# Fitting a helical minibinder to a Janibacter STAS domain

The starting design was a 69-residue, three-helix minibinder that lay against a mostly helical face of a STAS domain-containing protein from Janibacter. All complexes described here were modeled, and the outcomes are predictions rather than measurements.

Target sequence: MTALTPVGGVGATRVRVHVPFDLRHSADLRQGFVTAIREGSELLVDISDSTVVDQVGFATLVGAHARAARAGRRLRFTGADERTTRLLRRAGLVRLLEDAPAPSRLRPSLAV

Starting binder: PLSEYGRIALRLSPRNRRRLNQAQDDFDRYQLAIERVGKTDRELTQRLLARAWRAWGTIQEMERIVAAQ

A model of the two together, with the target as the first chain:
Amino acid sequence: MTALTPVGGVGATRVRVHVPFDLRHSADLRQGFVTAIREGSELLVDISDSTVVDQVGFATLVGAHARAARAGRRLRFTGADERTTRLLRRAGLVRLLEDAPAPSRLRPSLAV
Amino acid sequence: PLSEYGRIALRLSPRNRRRLNQAQDDFDRYQLAIERVGKTDRELTQRLLARAWRAWGTIQEMERIVAAQ
Repeated sequence: MTALTPVGGVGATRVRVHVPFDLRHSADLRQGFVTAIREGSELLVDISDSTVVDQVGFATLVGAHARAARAGRRLRFTGADERTTRLLRRAGLVRLLEDAPAPSRLRPSLAV
Repeated sequence: PLSEYGRIALRLSPRNRRRLNQAQDDFDRYQLAIERVGKTDRELTQRLLARAWRAWGTIQEMERIVAAQ
């Protein structure tokens, strides 16, 4: 079973998650992220067809960020639902949402 | 350009760099352990999650230390 698939073919910078973030799928999710995070500069993870179900699933999602950071790859999420967004905010990771405003030295902010 | 992890690690003291590296390794170890036991041992899984979140707290503390410099 493939938890993540590339969007746009080989070497794509975007992947889609097809399973919930939960204990049942945690190993498949981690392995999918290991594969997706190998090399590159940016990775966009589409979670619009997924959701964070439990704390193990959330730890798996946070682990993907940590793994990407260690590999030097910037990881962002798109399609997060309201629950997932709140969890990311509590974890200090709201800046990883593709559409989230963030302070920037180069662009004086209209951000919240 | 250096990764976000590399930039944070370079700006930490050697002691805090060791703490960051250990916390990252701990988080990974606890996640793998949860995958191994989580379907059969709920109580151990909860203890492993608590340890993982403590490791994550250390990672966040290191980021705050760098941001305050």

Binder helices 2 and 3 formed most of the interface. Their Phe27, Ile34, Leu49, Trp53 and Trp56 covered a largely nonpolar strip around target Val56, Ala59 and Val62. At its edges, acidic binder residues paired with target Arg30, Arg70 and Arg95. Mutation codes always refer to the binder, and each mutant was built from and compared with the incumbent, the best design up to that point.

## The nonpolar strip and its arginine rim

The pair E35P and L49V underperformed the starting design badly in silico. Binder Glu35 had formed a salt bridge with target Arg30, while binder Leu49 had rested against target Gln55 and Val56. The mutant could not be placed reliably. Proline may have disrupted helix 2, and valine has less reach than leucine, but their effects were not separated.

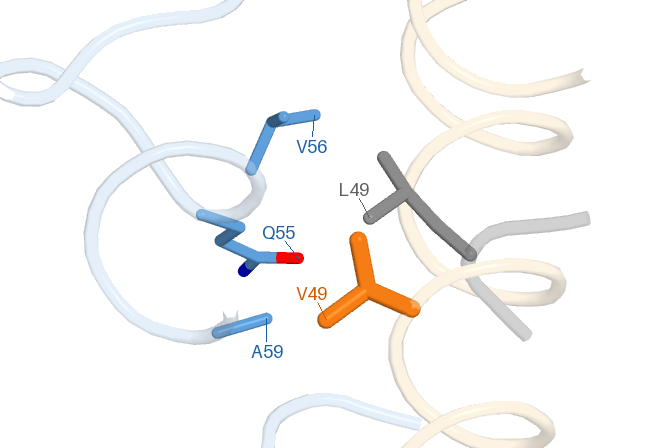
L49V beside target Gln55, Val56 and Ala59, with the old side chain gray, the new one orange and target residues blue. Only one of the repeated predictions is pictured each time, with dashes for its possible hydrogen bonds; the description keeps to bonds found in a majority of the models.

D28E increased predicted affinity and became the incumbent. Binder Asp28 had paired with target Arg70, whereas glutamate reached target Arg67. The extra methylene probably gave the same charge better access to these arginines, outweighing a lost contact between binder Tyr5 and target Arg70.

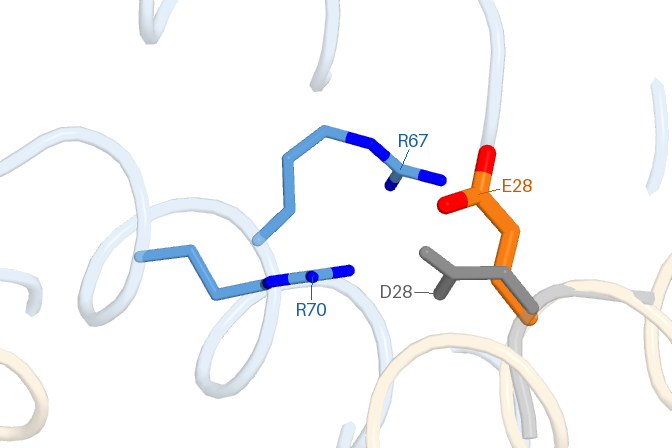
D28E with target Arg67 and Arg70.

Combining Y5V with W56D gave a far poorer predicted binder. Binder Tyr5 had hydrogen-bonded to target His65, and binder Trp56 had covered target Val62, His65 and Leu93. No dependable pose emerged, plausibly because a small, charged aspartate cannot replace a broad ring on a mostly nonpolar surface.

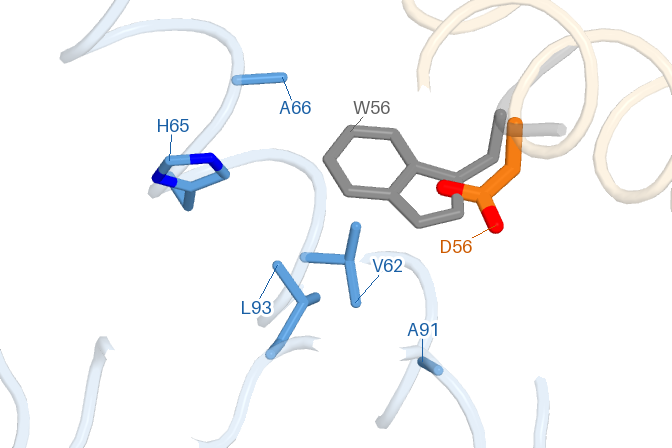
W56D laid onto the earlier pose, near target Val62, His65 and Leu93.

E63Y was predicted to be neutral, so the incumbent stayed. Binder Glu63's salt bridge to target Arg95 gave way to a glancing tyrosine contact with target Ala69, suggesting that this charge pair contributed little.

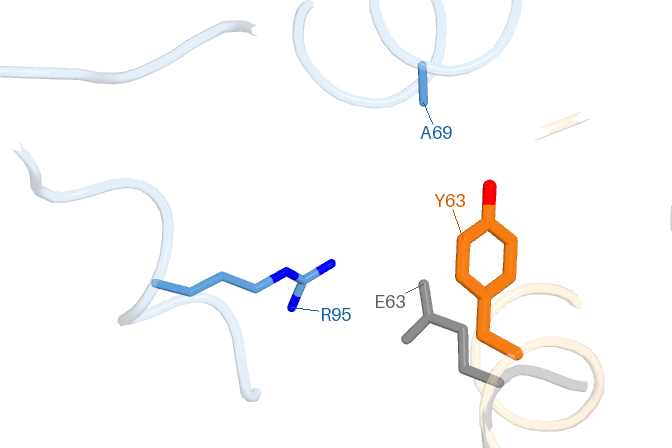
E63Y with target Ala69 and Arg95.

With D25Q and E35Y, predicted affinity decreased sharply. The two positions lost their salt bridges to target Arg70 and Arg30, respectively, although tyrosine still lay against target Ser26, Ala27 and Arg30. Binder Glu28 picked up both arginines, but one acid apparently could not make up for the missing charges.

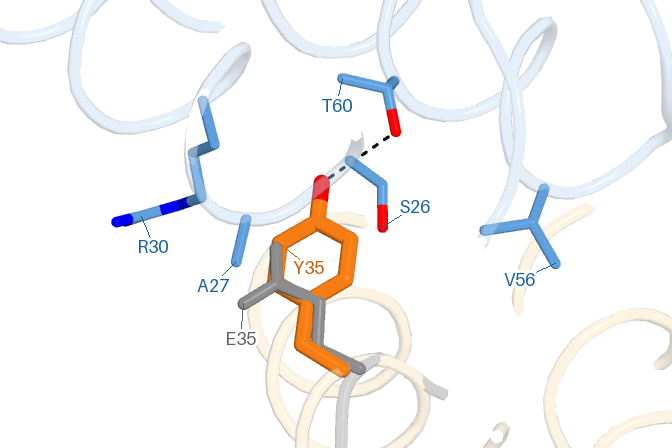
E35Y near target Ser26, Ala27 and Arg30.

## Around target Ala59, Val62 and Gly63

F27N came out far behind in the prediction. Binder Phe27 had sat against target Val62 and Gly63, and with asparagine the model found no convincing arrangement. Glycine leaves a helix surface exposed, which likely suits a flat, nonpolar ring much better than a short, polar amide.

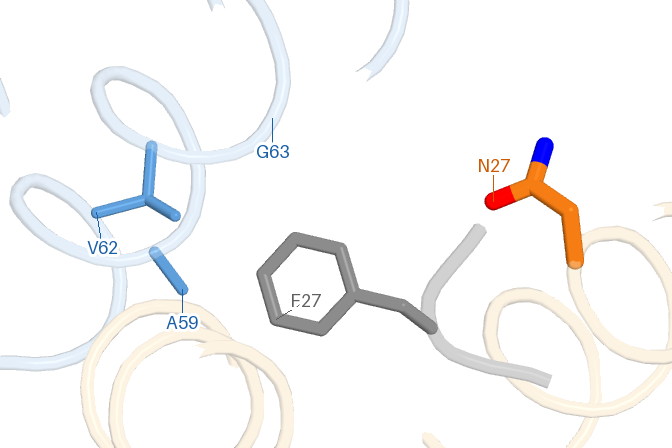
F27N laid onto the earlier pose, facing target Ala59, Val62 and Gly63.

Together, F27L and L49F were predicted to be strongly deleterious. Binder Leu27 only grazed target Gly63 and Ala66, while binder Phe49 traded target Val56 for Ala59. The pose shifted, and binder Trp53 lost target Ala59. Both mutations were hydrophobic, so shape seemed to matter as well.

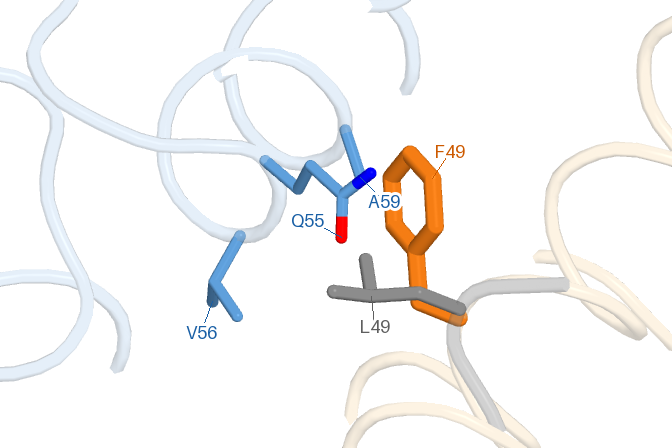
L49F with target Gln55, Val56 and Ala59.

The mutant carrying Y5R and A52L outperformed the incumbent in silico and replaced it. Binder Ala52 had made no consistent contact, but leucine reached target Ala59, and in the shifted pose binder Trp56 added target Ala66. Binder Arg5 gave up tyrosine's contacts and merely brushed target Arg70, Ala71 and Gly72. Fuller coverage of the strip is a plausible explanation, though neither mutation was tested alone.

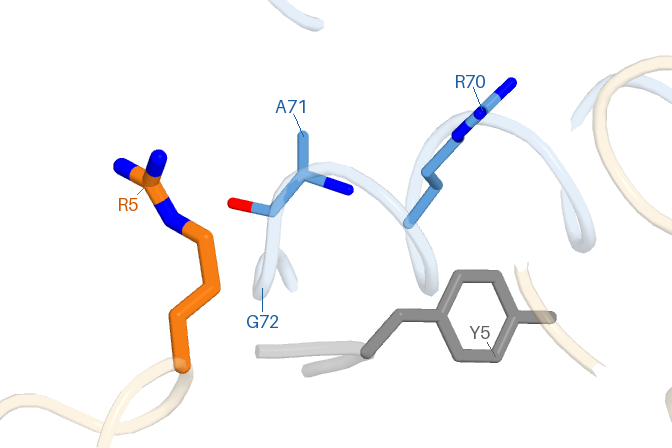
Y5R near target Arg70, Ala71 and Gly72, with the old binder laid onto the new pose.

F27V plus Q31Y fell far behind this new incumbent in the prediction. Binder Tyr31 kept glutamine's contact with target Arg30 and added target Ala59, Thr60 and Gly63. Binder Val27, however, lost target Val62 and Gly63, and other helix 2 contacts slipped as the pose moved. A gain in contact at one position evidently need not help the whole interface.

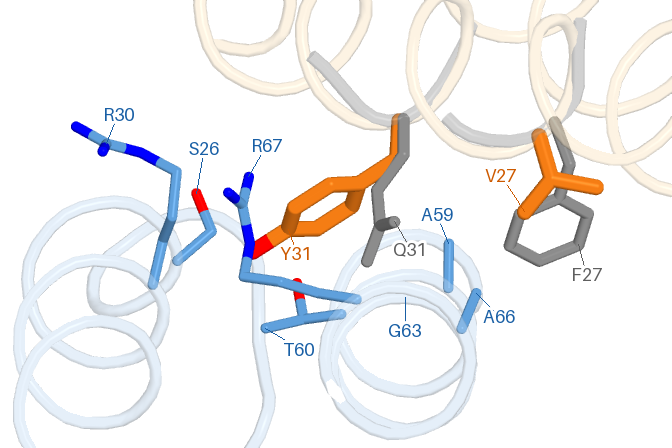
Q31Y and F27V near target Arg30, Ala59, Gly63 and Ala66, with the old binder laid onto the new pose.

## The charged edges

Predicted affinity dropped steeply with E28T and E35Q. Binder Glu28 had bridged target Arg67 and Arg70, and binder Glu35 had paired with target Arg30. Neither uncharged replacement held a lasting contact, and the binder adopted a different pose, suggesting that these acids helped orient helix 2.

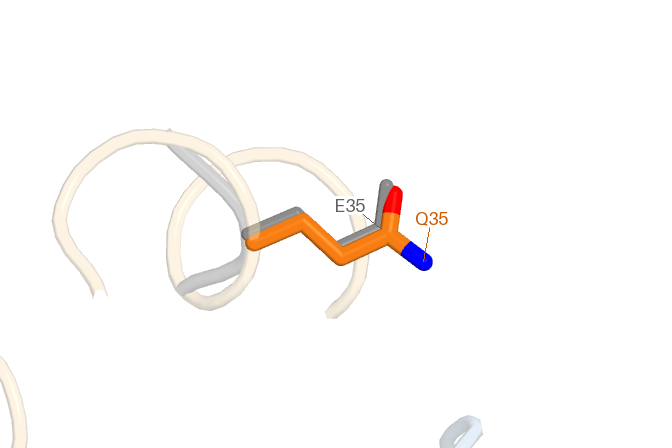
E35Q with the old binder laid onto the new pose and no target residue close enough to draw.

E63T left predicted affinity essentially unchanged and was not kept. Threonine lost binder Glu63's hydrogen bond to target His65 and its salt bridge to target Arg95. As with tyrosine, the acid here appeared dispensable.

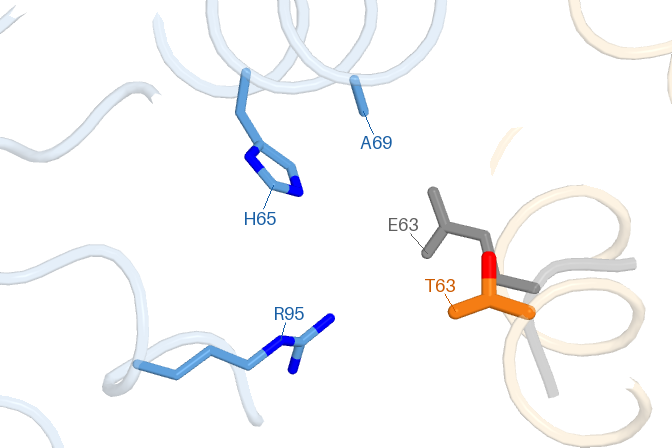
E63T with target His65, Ala69 and Arg95.

R5E combined with L52H made a much poorer predicted binder. Binder position 5 stayed peripheral and binder His52 still met target Ala59, but binder Trp56 lost target His65. Polar histidine may suit the strip less than leucine, although these modest contact changes do not explain so large a decline.

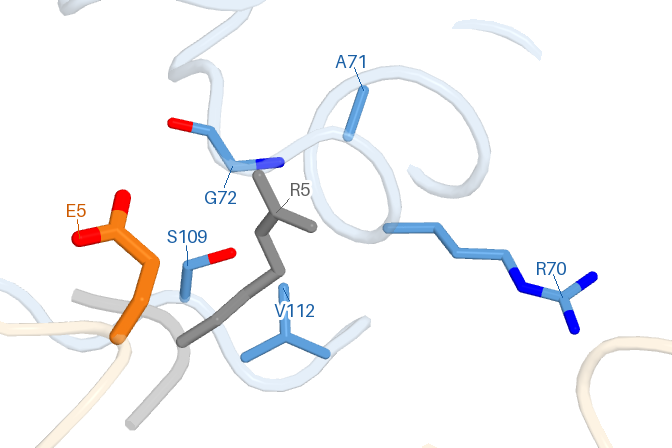
R5E near target Arg70, Ala71 and Gly72.

## Where helices 2 and 3 share the strip

F27G with L52M underperformed in silico. Binder Met52 preserved the contact with target Ala59, but glycine left nothing to cover target Val62 and Gly63. The decline was plain, yet smaller than for the other Phe27 replacements so far, a difference the contacts leave unexplained.

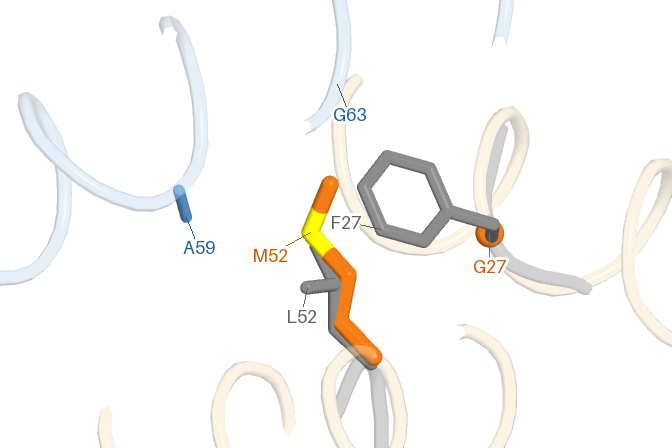
F27G and L52M by target Ala59 and Gly63, with the old binder laid onto the new pose.

For D25E and W56I, the prediction was a large decrease in affinity. Binder Glu25 failed to keep aspartate's salt bridge to target Arg70, and binder Ile56 retained only target Val62 from tryptophan's broad footprint. The pose shifted, and binder Leu52 left target Ala59. Isoleucine was probably too small, though the longer acid may share the blame.

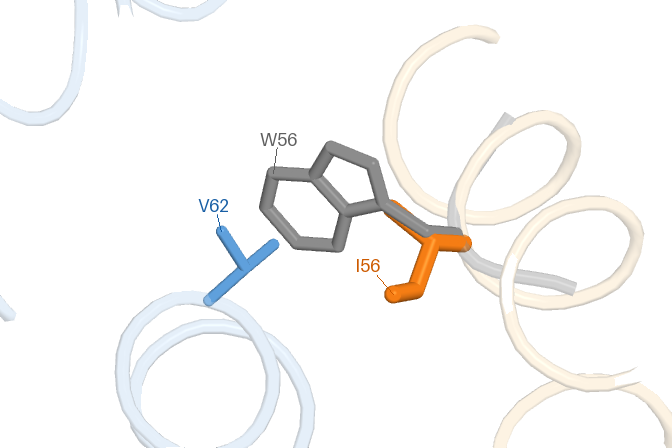
W56I beside target Val62, with the old binder laid onto the new pose.

The T45L and L49Y mutant was a far poorer predicted binder. Binder Thr45 had only skimmed target Val56, whereas binder Leu49 had fitted against target Gln55 and Val56. The new complex was too uncertain to interpret, but the earlier mutant containing L49F also hinted that rings fit poorly here.

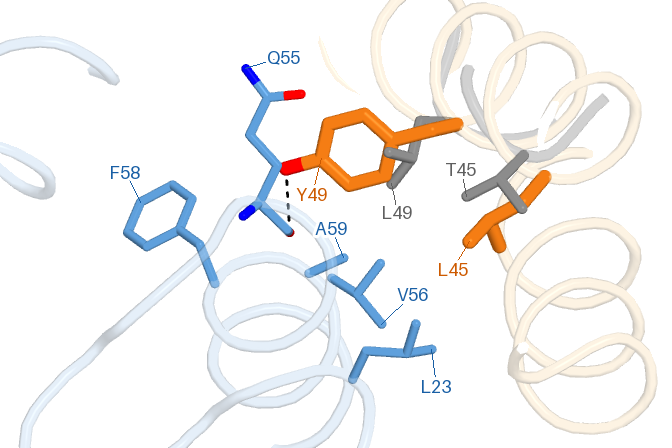
L49Y and T45L near target Leu23, Gln55 and Val56.

L52W and E63W together came out about level in the prediction, leaving the incumbent in place. Binder Trp52 covered target Ala59 and Gly63, and binder Trp63 leaned on target Ala69. In the shifted pose, binder Gln24 and Asp25 lost their polar bonds to target Arg70, so gains and losses may have cancelled.

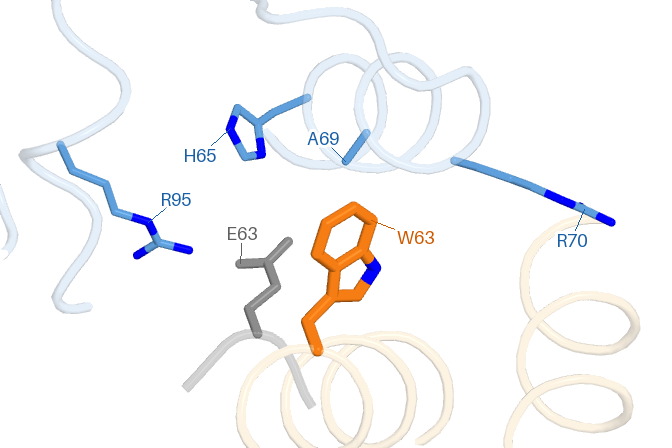
E63W with target His65, Ala69, Arg70 and Arg95.

## Along the face of helix 2

E35W paired with G38V was predicted to be highly deleterious. Binder Val38 made firmer contact with target Leu23, but binder Trp35 kept only target Ala27, losing target Ser26 and the Arg30 salt bridge. Every mutant lacking binder Glu35 fared badly, which suggests a need for the acid, although each carried a second mutation.

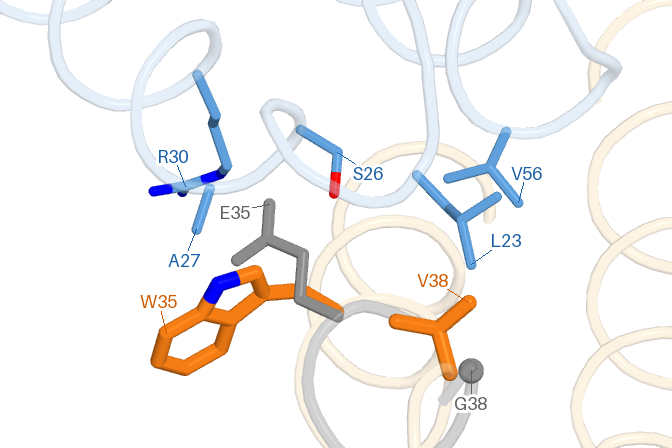
E35W and G38V near target Leu23, Ser26, Ala27 and Arg30.

Q31V greatly decreased predicted affinity. Binder Gln31 had lain alongside target Arg30, which valine scarcely reached, and binder Trp56 also lost target Ala66. Glutamine's length and polarity probably suit this spot, and branching close to the backbone makes valine less favorable in a helix.

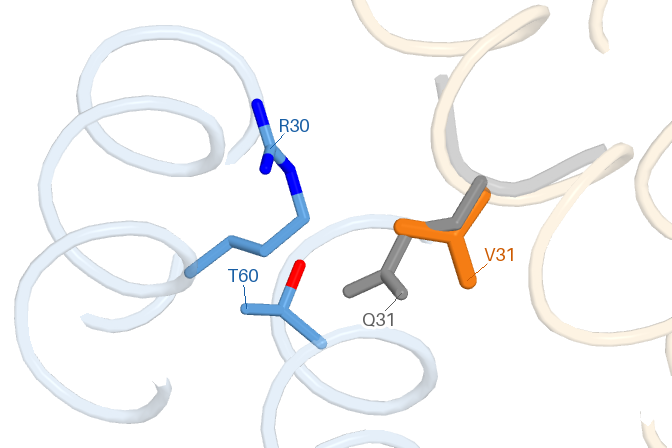
Q31V with target Arg30 and Thr60.

F27R and E28L together underperformed by a wide margin in silico. The mutant, which had no trustworthy pose, lacked both the ring over target Val62 and Gly63 and the acid facing target Arg67 and Arg70. Adding a positive charge near those arginines likely compounded the mismatch.

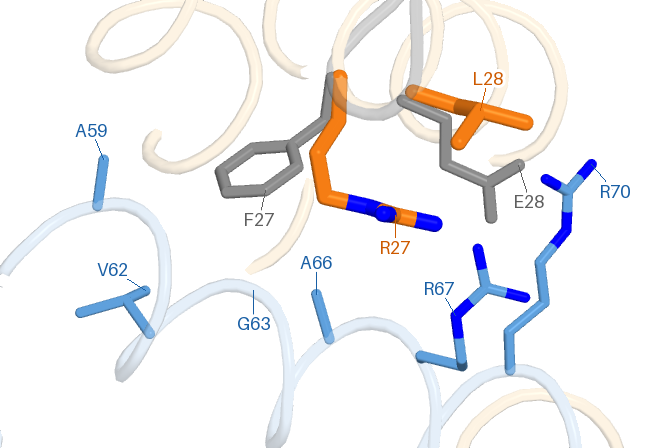
F27R and E28L laid onto the earlier pose, near target Val62, Gly63, Arg67 and Arg70.

## The whole interface

The best design carried Y5R, D28E and A52L. It was a far better predicted binder than the start, with a confidently modeled interface.

Final binder: PLSERGRIALRLSPRNRRRLNQAQDDFERYQLAIERVGKTDRELTQRLLARLWRAWGTIQEMERIVAAQ

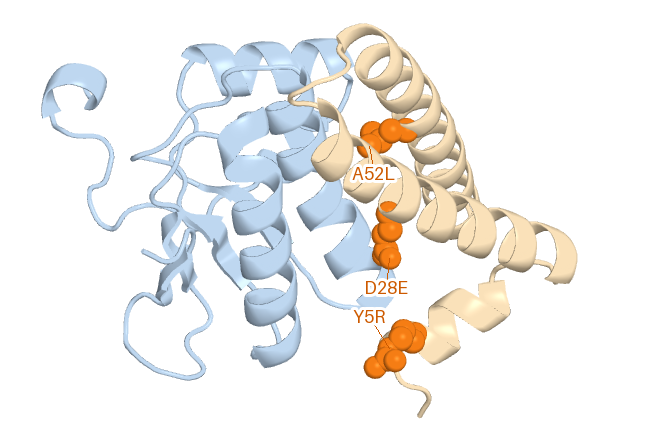
The final complex, with the target pale blue, the binder pale orange and side chains that differ from the start as orange spheres.

The predictions favored a binder that covered the target's nonpolar strip with well-fitted hydrophobic side chains: phenylalanine at binder position 27, leucine at 49, tryptophan at 56 and a sizeable nonpolar residue such as leucine at 52. Binder Ile34 and Trp53 completed that surface but were never varied. Along helix 2, they favored Asp25, Glu28 and Glu35, facing target Arg70, Arg67 and Arg30, with binder Gln31 also reaching target Arg30. Binder position 63 tolerated varied chemistry, and position 5 ended up at the periphery.

The evidence was cleanest at binder positions 27, 28, 31 and 63, which were each mutated alone. Overall, the predictions argued against replacing the binder's Phe27, shrinking its Gln31 or Trp56, putting a ring at position 49, or removing the acids from the contact face of helix 2.